# Design review of an antibody Fv against a bacterial DUF7698 domain-containing protein

The starting design was an antibody Fv whose heavy and light chains both lay against helices and loops of the target, a bacterial DUF7698 domain-containing protein. All structures and binding outcomes here were computed, and none was measured.

Target sequence: MKNIFEETYTKIAELKKAYDAAKDEESREKARTAYHDLLKPLEGLGNTAGRLWREYEISRDNGNELLDISEVVWEKDAENFISCMREVGIRQFTFSSTWSSAVETAWLFKQNGCELEGLVEINGSMNFFEEKREKKHGYLFRVN

Starting design: VH: EVKLEESGGGLVQPGGSMKLSCAASGFDFGAHGMDWVRQSPEKGLEWVAEILSSRYFYAIHYAESVKGRFTVSRDDSKSSVYLQMNSLRAEDTGIYYCSGKNFYYWGQGTLVTVSA VL: QVVLTQSPGIMSASPGEKVTITCSASSSLSRVYWFQQKPGTSPKLWIYSTSKLASGVPARFRGSGSGTSYSLTISRMEAEDAATYYCQQNDLFPYTFGGGTKLEIK

The two are predicted to dock like this:
């Protein structure tokens, strides 16, 4: 099953190329409308999908290829995240939280059918104050 | 030093129009989205509008309460963001702030009073 | 839209007292932001991504929470901490703020 988030992100990148190459404002407006239209199906999947899309977009903008979950989540929220990942075709993600409750979140992912596959290096967010991109580690999970 | 400076506020009658400006300096303006937020005693802080950077097609979002009446725009060459407000109502009264880089930067605000 | 409910609306604390301000969300969020505002000034980012202190924020401040329940804690109240504190979410459109908590010094 194709990853709908990856497909959407790729299509947005293609629209950006068309937008940048456009010779008139009408063509730019068409690309902007198409951008909004690409996001509408994700909005229709509900708040969980919206939250995960934001995390996916941030991770990809940082130069990562996978969704990265950088915050802890709890019981029902973890179940909803994993269910949504299955629905949109996400098979792998990283978990990079440094919170003390990160151990509990990792356990919840396992209880919801994820397998820990290793520790990988990923790109972090821009440093909020210094505008430097940091490297960090995340646990690589497979969604079964 | 980052600086955001709003201007253009003042007194206006209901049904009138007004254009706010926000001039930015001290950061990479073109790389970041910009937001308008207003504040009143009755409603507190209320997000009004967002215009994203070129990377995101200058995409625009509005609060439902202002959609169709307000227009946000930006000019990256002038490091400026604007808010055109039409069909103003008493409930639009408040201090209007521009904010940047995901609400990290704020201007001082400009007062808009909509009163007969 | 996500409604953020802050509690209490107004409170007073003596110097040295521990202060806790809460922010409850009508649906689950990934993070919240906290802003401090003093009279006659614009809001200032105080805590970002739930728990990370903005530049220049004293270490006595702490943010925590997840899901629908978030808090800002001051371990030892100081006079300069008197201000109004707002929580905010920008996970989902429309972006929303809490109603604010006015913190006064006794």
């Amino acid at each position: 099953m194709k990853n709908i988030f990856e497909e959407t992100y790729t299509k947005i990148a293609e629209l950006k190329k068309a937008y940048d190459a456009a010779k008139d404002e009408e063509s730019r407006e068409k690309a902007r409308t198409a951008y909004h239209d690409l996001l509408k199906p994700l909005e229709g999947l509900g708040n969980t999908a919206g939250r995960l899309w934001r995390e996916y977009e941030i991770s990809r903008d940082n130069g990562n290829e996978l969704l990265d979950i950088s915050e802890v989540v709890w019981e029902k929220d973890a179940e909803n995240f994993i269910s949504c990942m299955r629905e949109v075709g996400i098979r792998q993600f990283t978990f990079s939280s440094t919170w003390s409750s990160a151990v509990e979140t990792a356990w919840l992912f396992k209880q919801n059918g994820c397998e820990l596959e290793g520790l990988v290096e990923i790109n972090g967010s821009m440093n909020f104050f210094e505008e430097k991109r940091e490297k960090k580690h995340g646990y690589l999970f497979r969604v079964n | 030093e980052v600086k955001l400076e709003e201007s253009g506020g003042g007194l206006v009658q209901p049904g009138g129009s007004m254009k706010l400006s926000c001039a930015a300096s001290g950061f990479d303006f073109g790389a970041h989205g910009m937001d308008w937020v207003r504040q009143s005693p009755e409603k507190g802080l209320e997000w009004v509008a967002e215009i994203l950077s070129s990377r995101y097609f200058y995409a625009i979002h509005y609060a439902e309460s202002v959609k169709g009446r307000f227009t946000v725009s930006r000019d990256d060459s002038k490091s400026s963001v604007y808010l055109q407000m039409n069909s103003l109502r008493a409930e639009d009264t408040g201090i209007y702030y521009c904010s940047g880089k995901n609400f990290y930067y704020w201007g001082q605000g400009t007062l808009v009073t909509v009163s007969a | 839209q996500v409604v953020l409910t802050q509690s209490p609306g107004i409170m007073s604390a003596s110097p040295g007292e521990k202060v806790t301000i809460t922010c409850s969300a009508s649906s689950s969020l990934s993070r919240v932001y906290w802003f401090q505002q003093k009279p006659g000034t614009s809001p200032k980012l105080w805590i970002y991504s739930t728990s990370k202190l903005a530049s220049g924020v004293p270490a006595r401040f702490r943010g925590s929470g997840s899901g629908t329940s978030y808090s800002l804690t001051i371990s030892r109240m100081e006079a300069e901490d008197a201000a109004t504190y707002y929580c905010q979410q920008n996970d989902l459109f429309p972006y929303t703020f809490g109603g604010g908590t006015k913190l006064e010094i006794k």

Binder residues carry the prefix H: or L:, and target residues have none. Numbering is sequential along each chain and follows no antibody scheme.

In CDR-H2, H:F57 nestled among the helical residues I12, L15, K16, Y19, A31, R32 and Y35, while H:R55 and H:Y56 reached D61. CDR-L1 and CDR-L3 gathered around R51, R54 and E55. The target's loop residues F128 and F129 rested against H:Y104 and L:Y48, and the light chain also met W74 and W99. Each variant was made from, and compared with, the best design so far, called the template.

1. H:R55Q/L:L29R changed a CDR-H2 arginine that formed a salt bridge with D61 and a CDR-L1 leucine whose backbone hydrogen-bonded to R51. The pair was predicted to leave the Fv far less able to bind. No reliable pose emerged. A new positive charge near R51 may have been unfavorable, but the mutations were not separated.

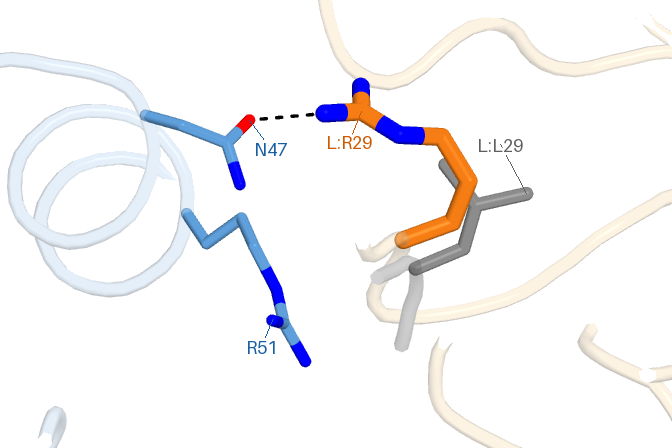
L:L29R is shown with N47 and R51, with the old side chain gray, the new one orange and target residues blue. Here and below, any dashes link polar atoms that lie close in one sampled model; a bond that most other predictions lack is treated as absent in the text.

2. L:R31K replaced the CDR-L1 arginine that formed a salt bridge with E55. Once it was made, the modelled interaction was severely undermined, and the Fv could not be placed with confidence. Since lysine kept the charge, the position probably depended on arginine's reach or its flat, hydrogen-bonding guanidinium group.

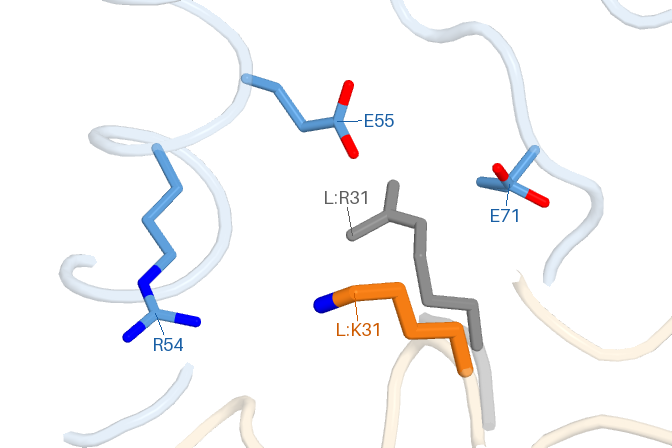
L:R31K is shown with R54, E55 and E71.

3. H:R55Y put an aromatic ring in place of the arginine paired with D61. In silico, affinity was about on par with the template. The tyrosine leaned against K16, and elsewhere H:K101 lost its hydrogen bond to the F128 backbone. The D61 salt bridge appeared dispensable, which pointed suspicion for the first variant toward L:L29R. The starting design remained the template.

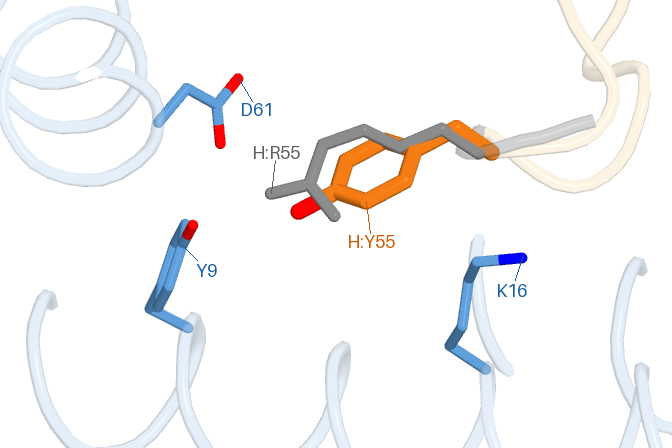
H:R55Y is shown with Y9, K16 and D61.

4. H:Y58Q replaced a CDR-H2 tyrosine that only grazed Y19 and R32. The mutation helped predicted binding, and this variant became the template. The backbone of H:Q58 now hydrogen-bonded to R32, although the bond from H:K101 to F128 was lost. Because the new bond used the main chain, trading a bulky ring for a flexible, neutral side chain may have let the loop settle against the helix.

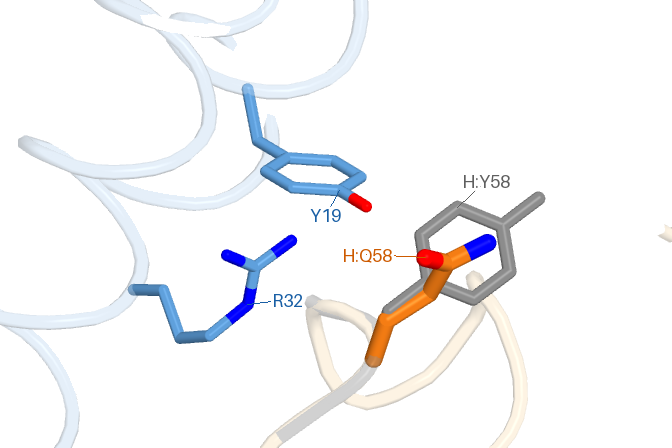
H:Y58Q is shown with Y19 and R32.

5. L:L92F enlarged a CDR-L3 leucine that lay against N47, G50 and R51. Under this mutation, computed binding was essentially unaffected, and the leucine was retained. Phenylalanine touched N47 and R51 but not G50, and L:S28 lost its backbone bond to R51. The extra bulk seemed to be accommodated without adding anything.

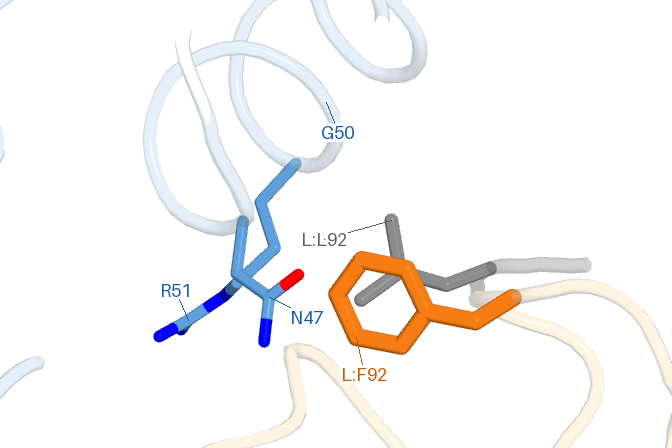
L:L92F is shown with N47, G50 and R51.

6. H:Y104E/L:D91V replaced a CDR-H3 tyrosine resting on F128 and a CDR-L3 aspartate salt-bridged to R54. The variant was expected to be far less able to bind, and was dropped. It had no dependable pose to inspect. A carboxylate beside the hydrophobic F128 ring was a plausible cost, though the valine could also have contributed.

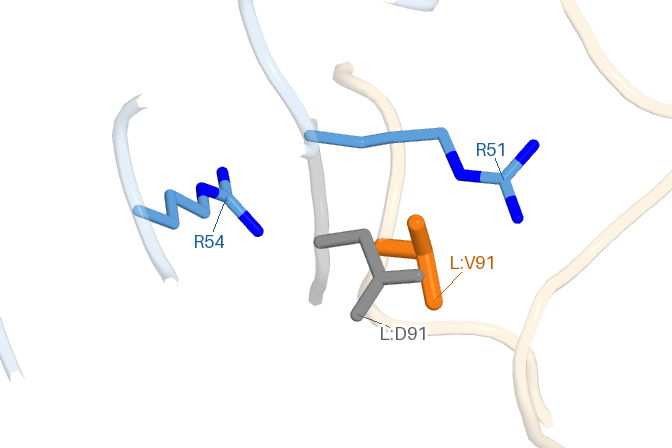
L:D91V is shown with R51 and R54.

7. H:S54G/H:R55N altered a CDR-H2 serine that brushed K16 and Y19, along with the arginine paired with D61. With both made, the predicted interaction was roughly preserved, and the template stood. Neither new residue made much contact. Elsewhere, H:K101 regained its bond to F128, H:Y104 reached F129 and L:R31 formed a salt bridge with E71, which may have offset any local loss.

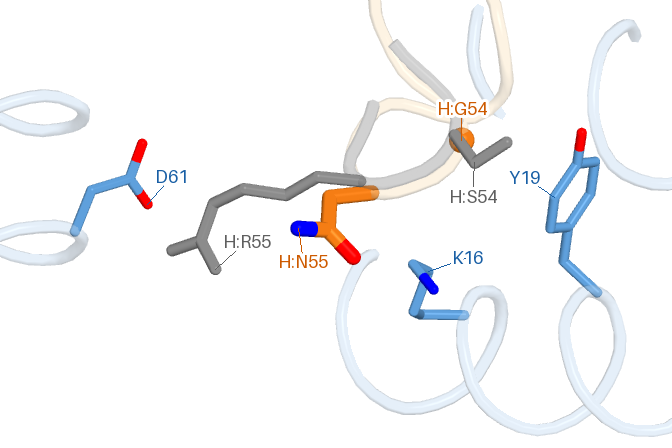
H:S54G/H:R55N is shown with K16, Y19 and D61.

8. L:S28D/L:R31Q changed a CDR-L1 serine whose backbone bonded to R51, and the arginine that paired with E55 while sitting near the like-charged R54. Computed affinity declined steeply relative to the template, and no trustworthy pose was found. Given the lysine result, losing L:R31 was the likelier cause, although the aspartate's effect remained unknown.

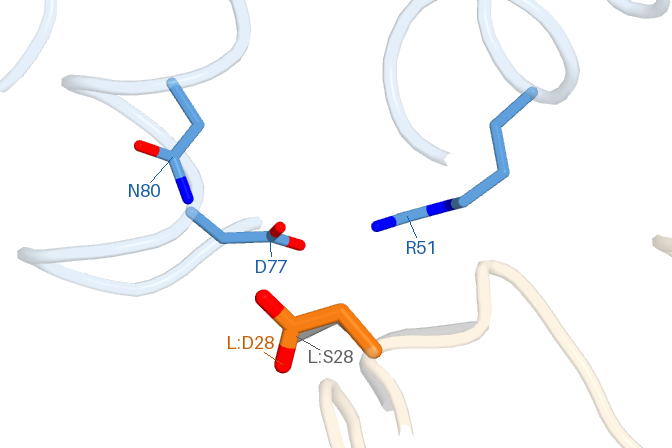
L:S28D is shown with R51, D77 and N80, with the variant laid onto the template's pose.

9. L:S30N/L:D91T replaced a CDR-L1 serine hydrogen-bonded to R51 and the aspartate paired with R54. The pair greatly helped predicted binding and joined H:Y58Q in the template. L:N30 hydrogen-bonded to E55 and to both the side chain and backbone of R51, fitting closely against those residues and V72. L:T91 gave up the salt bridge and lay against R51. Elsewhere, L:R31 no longer crowded R54, H:N102 met F128 and H:Y104 met F129, while L:S28 traded its R51 bond for packing and L:S51 left W99. The longer amide probably bridged R51 and E55 better than serine could, but neither mutation could be credited alone.

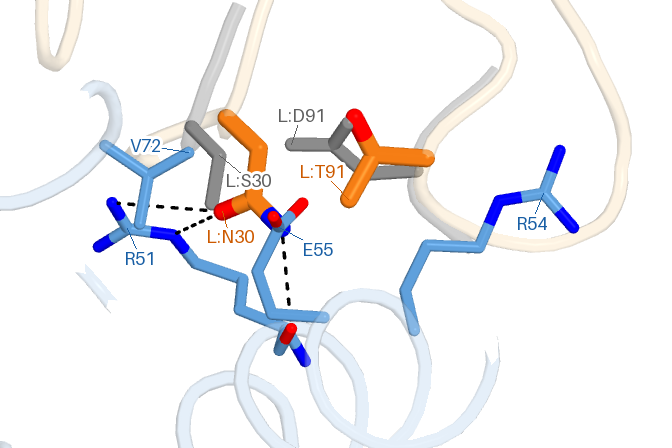
L:S30N/L:D91T is shown with R51, R54, E55 and V72.

10. H:S54E/L:L29E put glutamate in place of the serine skimming K16 and Y19 and the leucine whose backbone bonded to R51. The variant was predicted to be about as able to bind as the template, and was not kept. H:E54 formed a salt bridge with R28 and both touched and hydrogen-bonded Y19, while L:E29 kept the backbone bond. Other light-chain contacts shifted, with L:S28 bonding to D77 and L:N90 releasing R54. The cost of desolvating the new charges may have cancelled the gains.

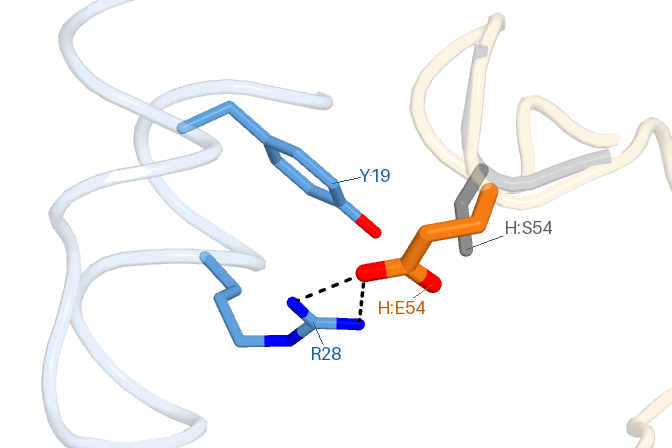
H:S54E is shown with Y19 and R28.

11. H:F57Y/H:Y104F added a hydroxyl to the ring lodged among I12, L15, Y35 and their neighbors, and removed one from the ring on F128 and F129. Once these were made, the modelled interaction was undermined, and the variant was set aside. H:Y57 bonded to the I12 backbone but lost A31 and R32, and H:Q58 also let go of R32. H:F104 kept only F128, which H:N102 no longer touched. Either site could have accounted for the decline.

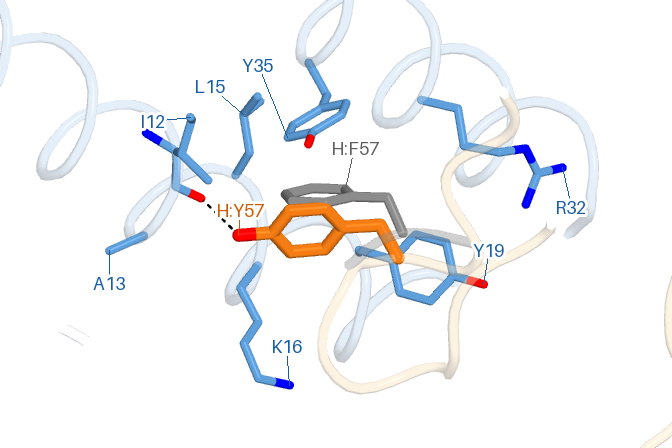
H:F57Y is shown with I12, A13, L15, K16, Y19, R32 and Y35.

12. H:F57Y/L:S28G combined the same change to the enclosed phenylalanine with removal of a serine side chain lying against R51. In silico, affinity fell below the template's. H:Y57 lost L15, A31 and R32, and H:N102 left F128, while the L:G28 backbone bonded to N47 and H:I60 met R32. Although H:F57Y was not isolated, its presence in both variants suggested that a hydroxyl fitted this largely nonpolar site poorly.

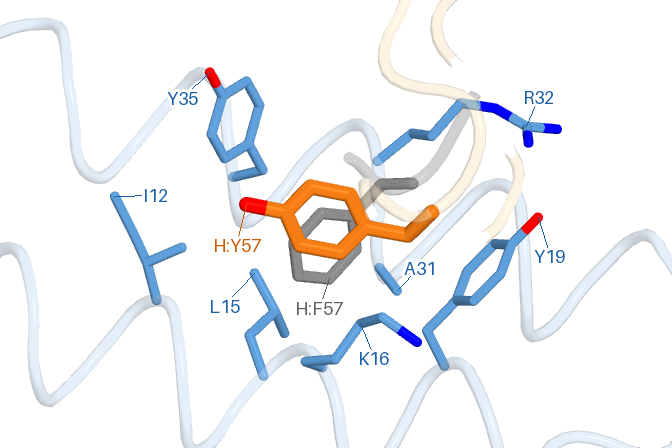
H:F57Y is shown with I12, L15, K16, Y19, A31, R32 and Y35.

13. L:Y48T/L:T91Y shrank a framework tyrosine that bonded to N127 and supported F128 and F129, and enlarged the threonine against R51. The pair hindered predicted binding and was discarded. L:T48 made no lasting contact, and H:N102 lost F128. L:Y91 lay against R54 and bonded to it through the backbone, while L:N90 lost its own bond there. Reduced aromatic packing around F128 and F129 was a likely cause, though the larger residue in CDR-L3 may have shared in it.

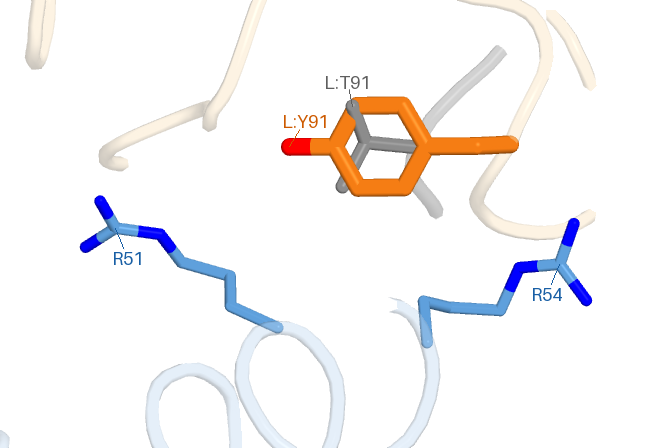
L:T91Y is shown with R51 and R54.

14. H:Q58R/L:R31Y replaced the glutamine whose backbone bonded to R32 and the arginine paired with E55. The variant was expected to leave the Fv less able to bind, so the template stood. H:R58 brought a positive charge close to R32. L:Y31 hydrogen-bonded to R54 instead of pairing with E55, and L:N30 lost V72, although L:S51 regained W99. Both charge repulsion and the missing salt bridge plausibly played a part.

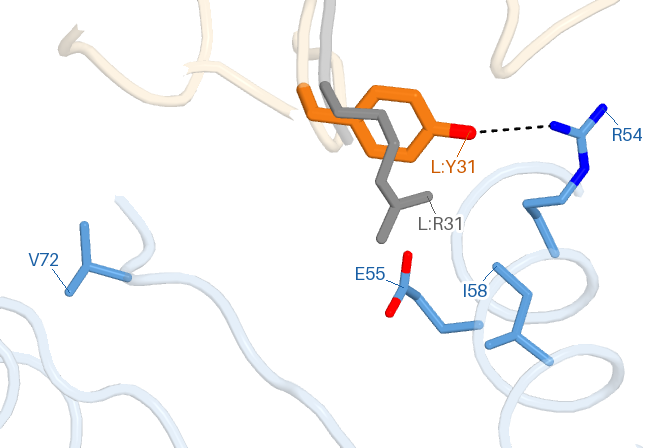
L:R31Y is shown with R54, E55, I58 and V72.

15. H:Y104R replaced the tyrosine resting on F128 and F129. Once it was made, the computed interaction stayed about as in the template, and the mutation was not adopted. Arginine touched both rings and bonded to the F128 backbone, while H:K101 paired with E131 and L:Y33 met F128. Its long chain and flat cationic end probably stood in for a ring, as the earlier glutamate would have been less suited to do.

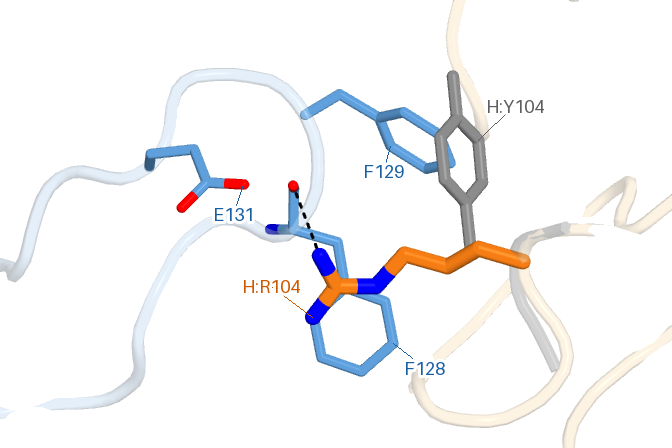
H:Y104R is shown with F128, F129 and E131.

16. L:Y95D exchanged a CDR-L3 tyrosine that only skirted R54 for aspartate. Predicted affinity was about level with the template, which was retained. The aspartate found no stable partner on the target, and L:R31 again sat near R54. The short side chain was presumably too distant to benefit from the charge on R54.

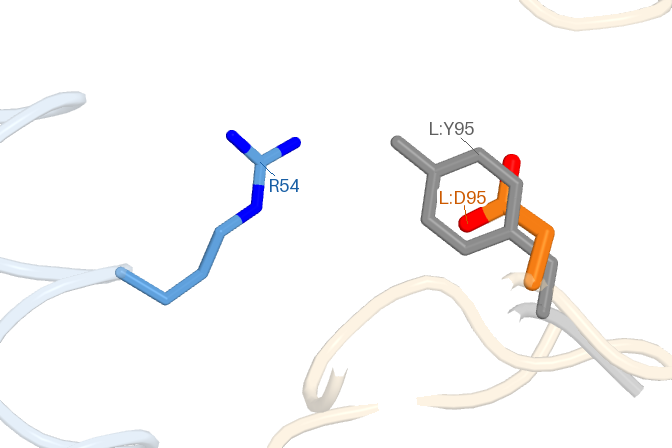
L:Y95D is shown with R54.

17. H:R55N, this time alone, replaced the arginine salt-bridged to D61. The mutation was essentially neutral for modelled binding and was not carried forward. Asparagine made only glancing contact with K16. Together with the tyrosine result, this suggested that the D61 salt bridge contributed little.

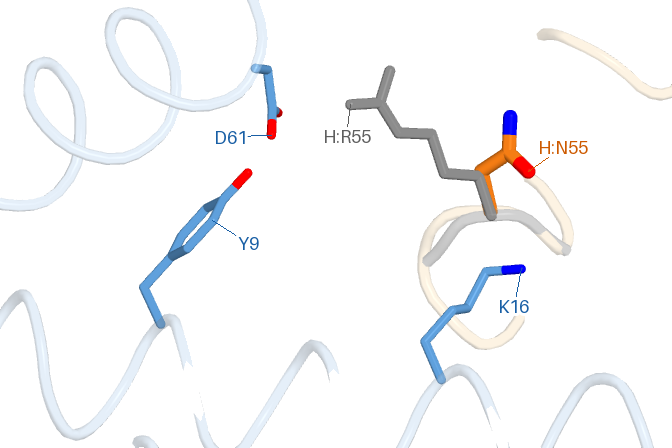
H:R55N is shown with Y9, K16 and D61.

The best design overall was variant 9, carrying H:Y58Q/L:S30N/L:D91T. It was predicted to bind far better than the starting design, with a confidently modelled interface.

Final design: VH: EVKLEESGGGLVQPGGSMKLSCAASGFDFGAHGMDWVRQSPEKGLEWVAEILSSRYFQAIHYAESVKGRFTVSRDDSKSSVYLQMNSLRAEDTGIYYCSGKNFYYWGQGTLVTVSA VL: QVVLTQSPGIMSASPGEKVTITCSASSSLNRVYWFQQKPGTSPKLWIYSTSKLASGVPARFRGSGSGTSYSLTISRMEAEDAATYYCQQNTLFPYTFGGGTKLEIK

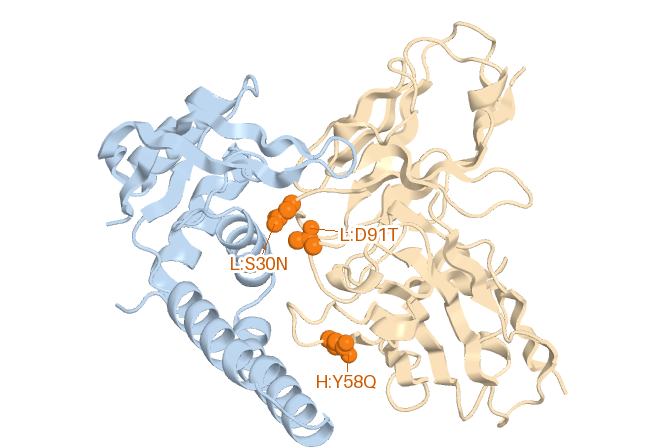
The final complex is shown with the target pale blue, the binder pale orange and the side chains that differ from the start as orange spheres.

At the helix bearing R51, R54 and E55, the predictions favored arginine at L:31 facing E55, with the small, neutral polar pair L:N30 and L:T91 around R51. Every variant that replaced L:R31 fared worse, even with lysine alone. In CDR-H2, they favored phenylalanine at H:57 in the site lined by I12, L15, Y19 and Y35, and a neutral glutamine at H:58 beside R32. At F128 and F129, they favored broad, flat side chains: tyrosine at L:48, and tyrosine or arginine at H:104.

On the weaker evidence of paired mutations, the predictions argued against a hydroxyl at H:57, a small residue at L:48, an acid at H:104, and new positive charges near R32 or R51. Positions H:54, H:55, L:92 and L:95 accepted changes without predicted gain. Salt bridges alone were a poor guide, since the one to D61 was dispensable, the best design lacked the one to R54, and the variant that reached R28 did no better. The predictions favored keeping the pairing with E55 and supporting it with close packing and neutral hydrogen bonds.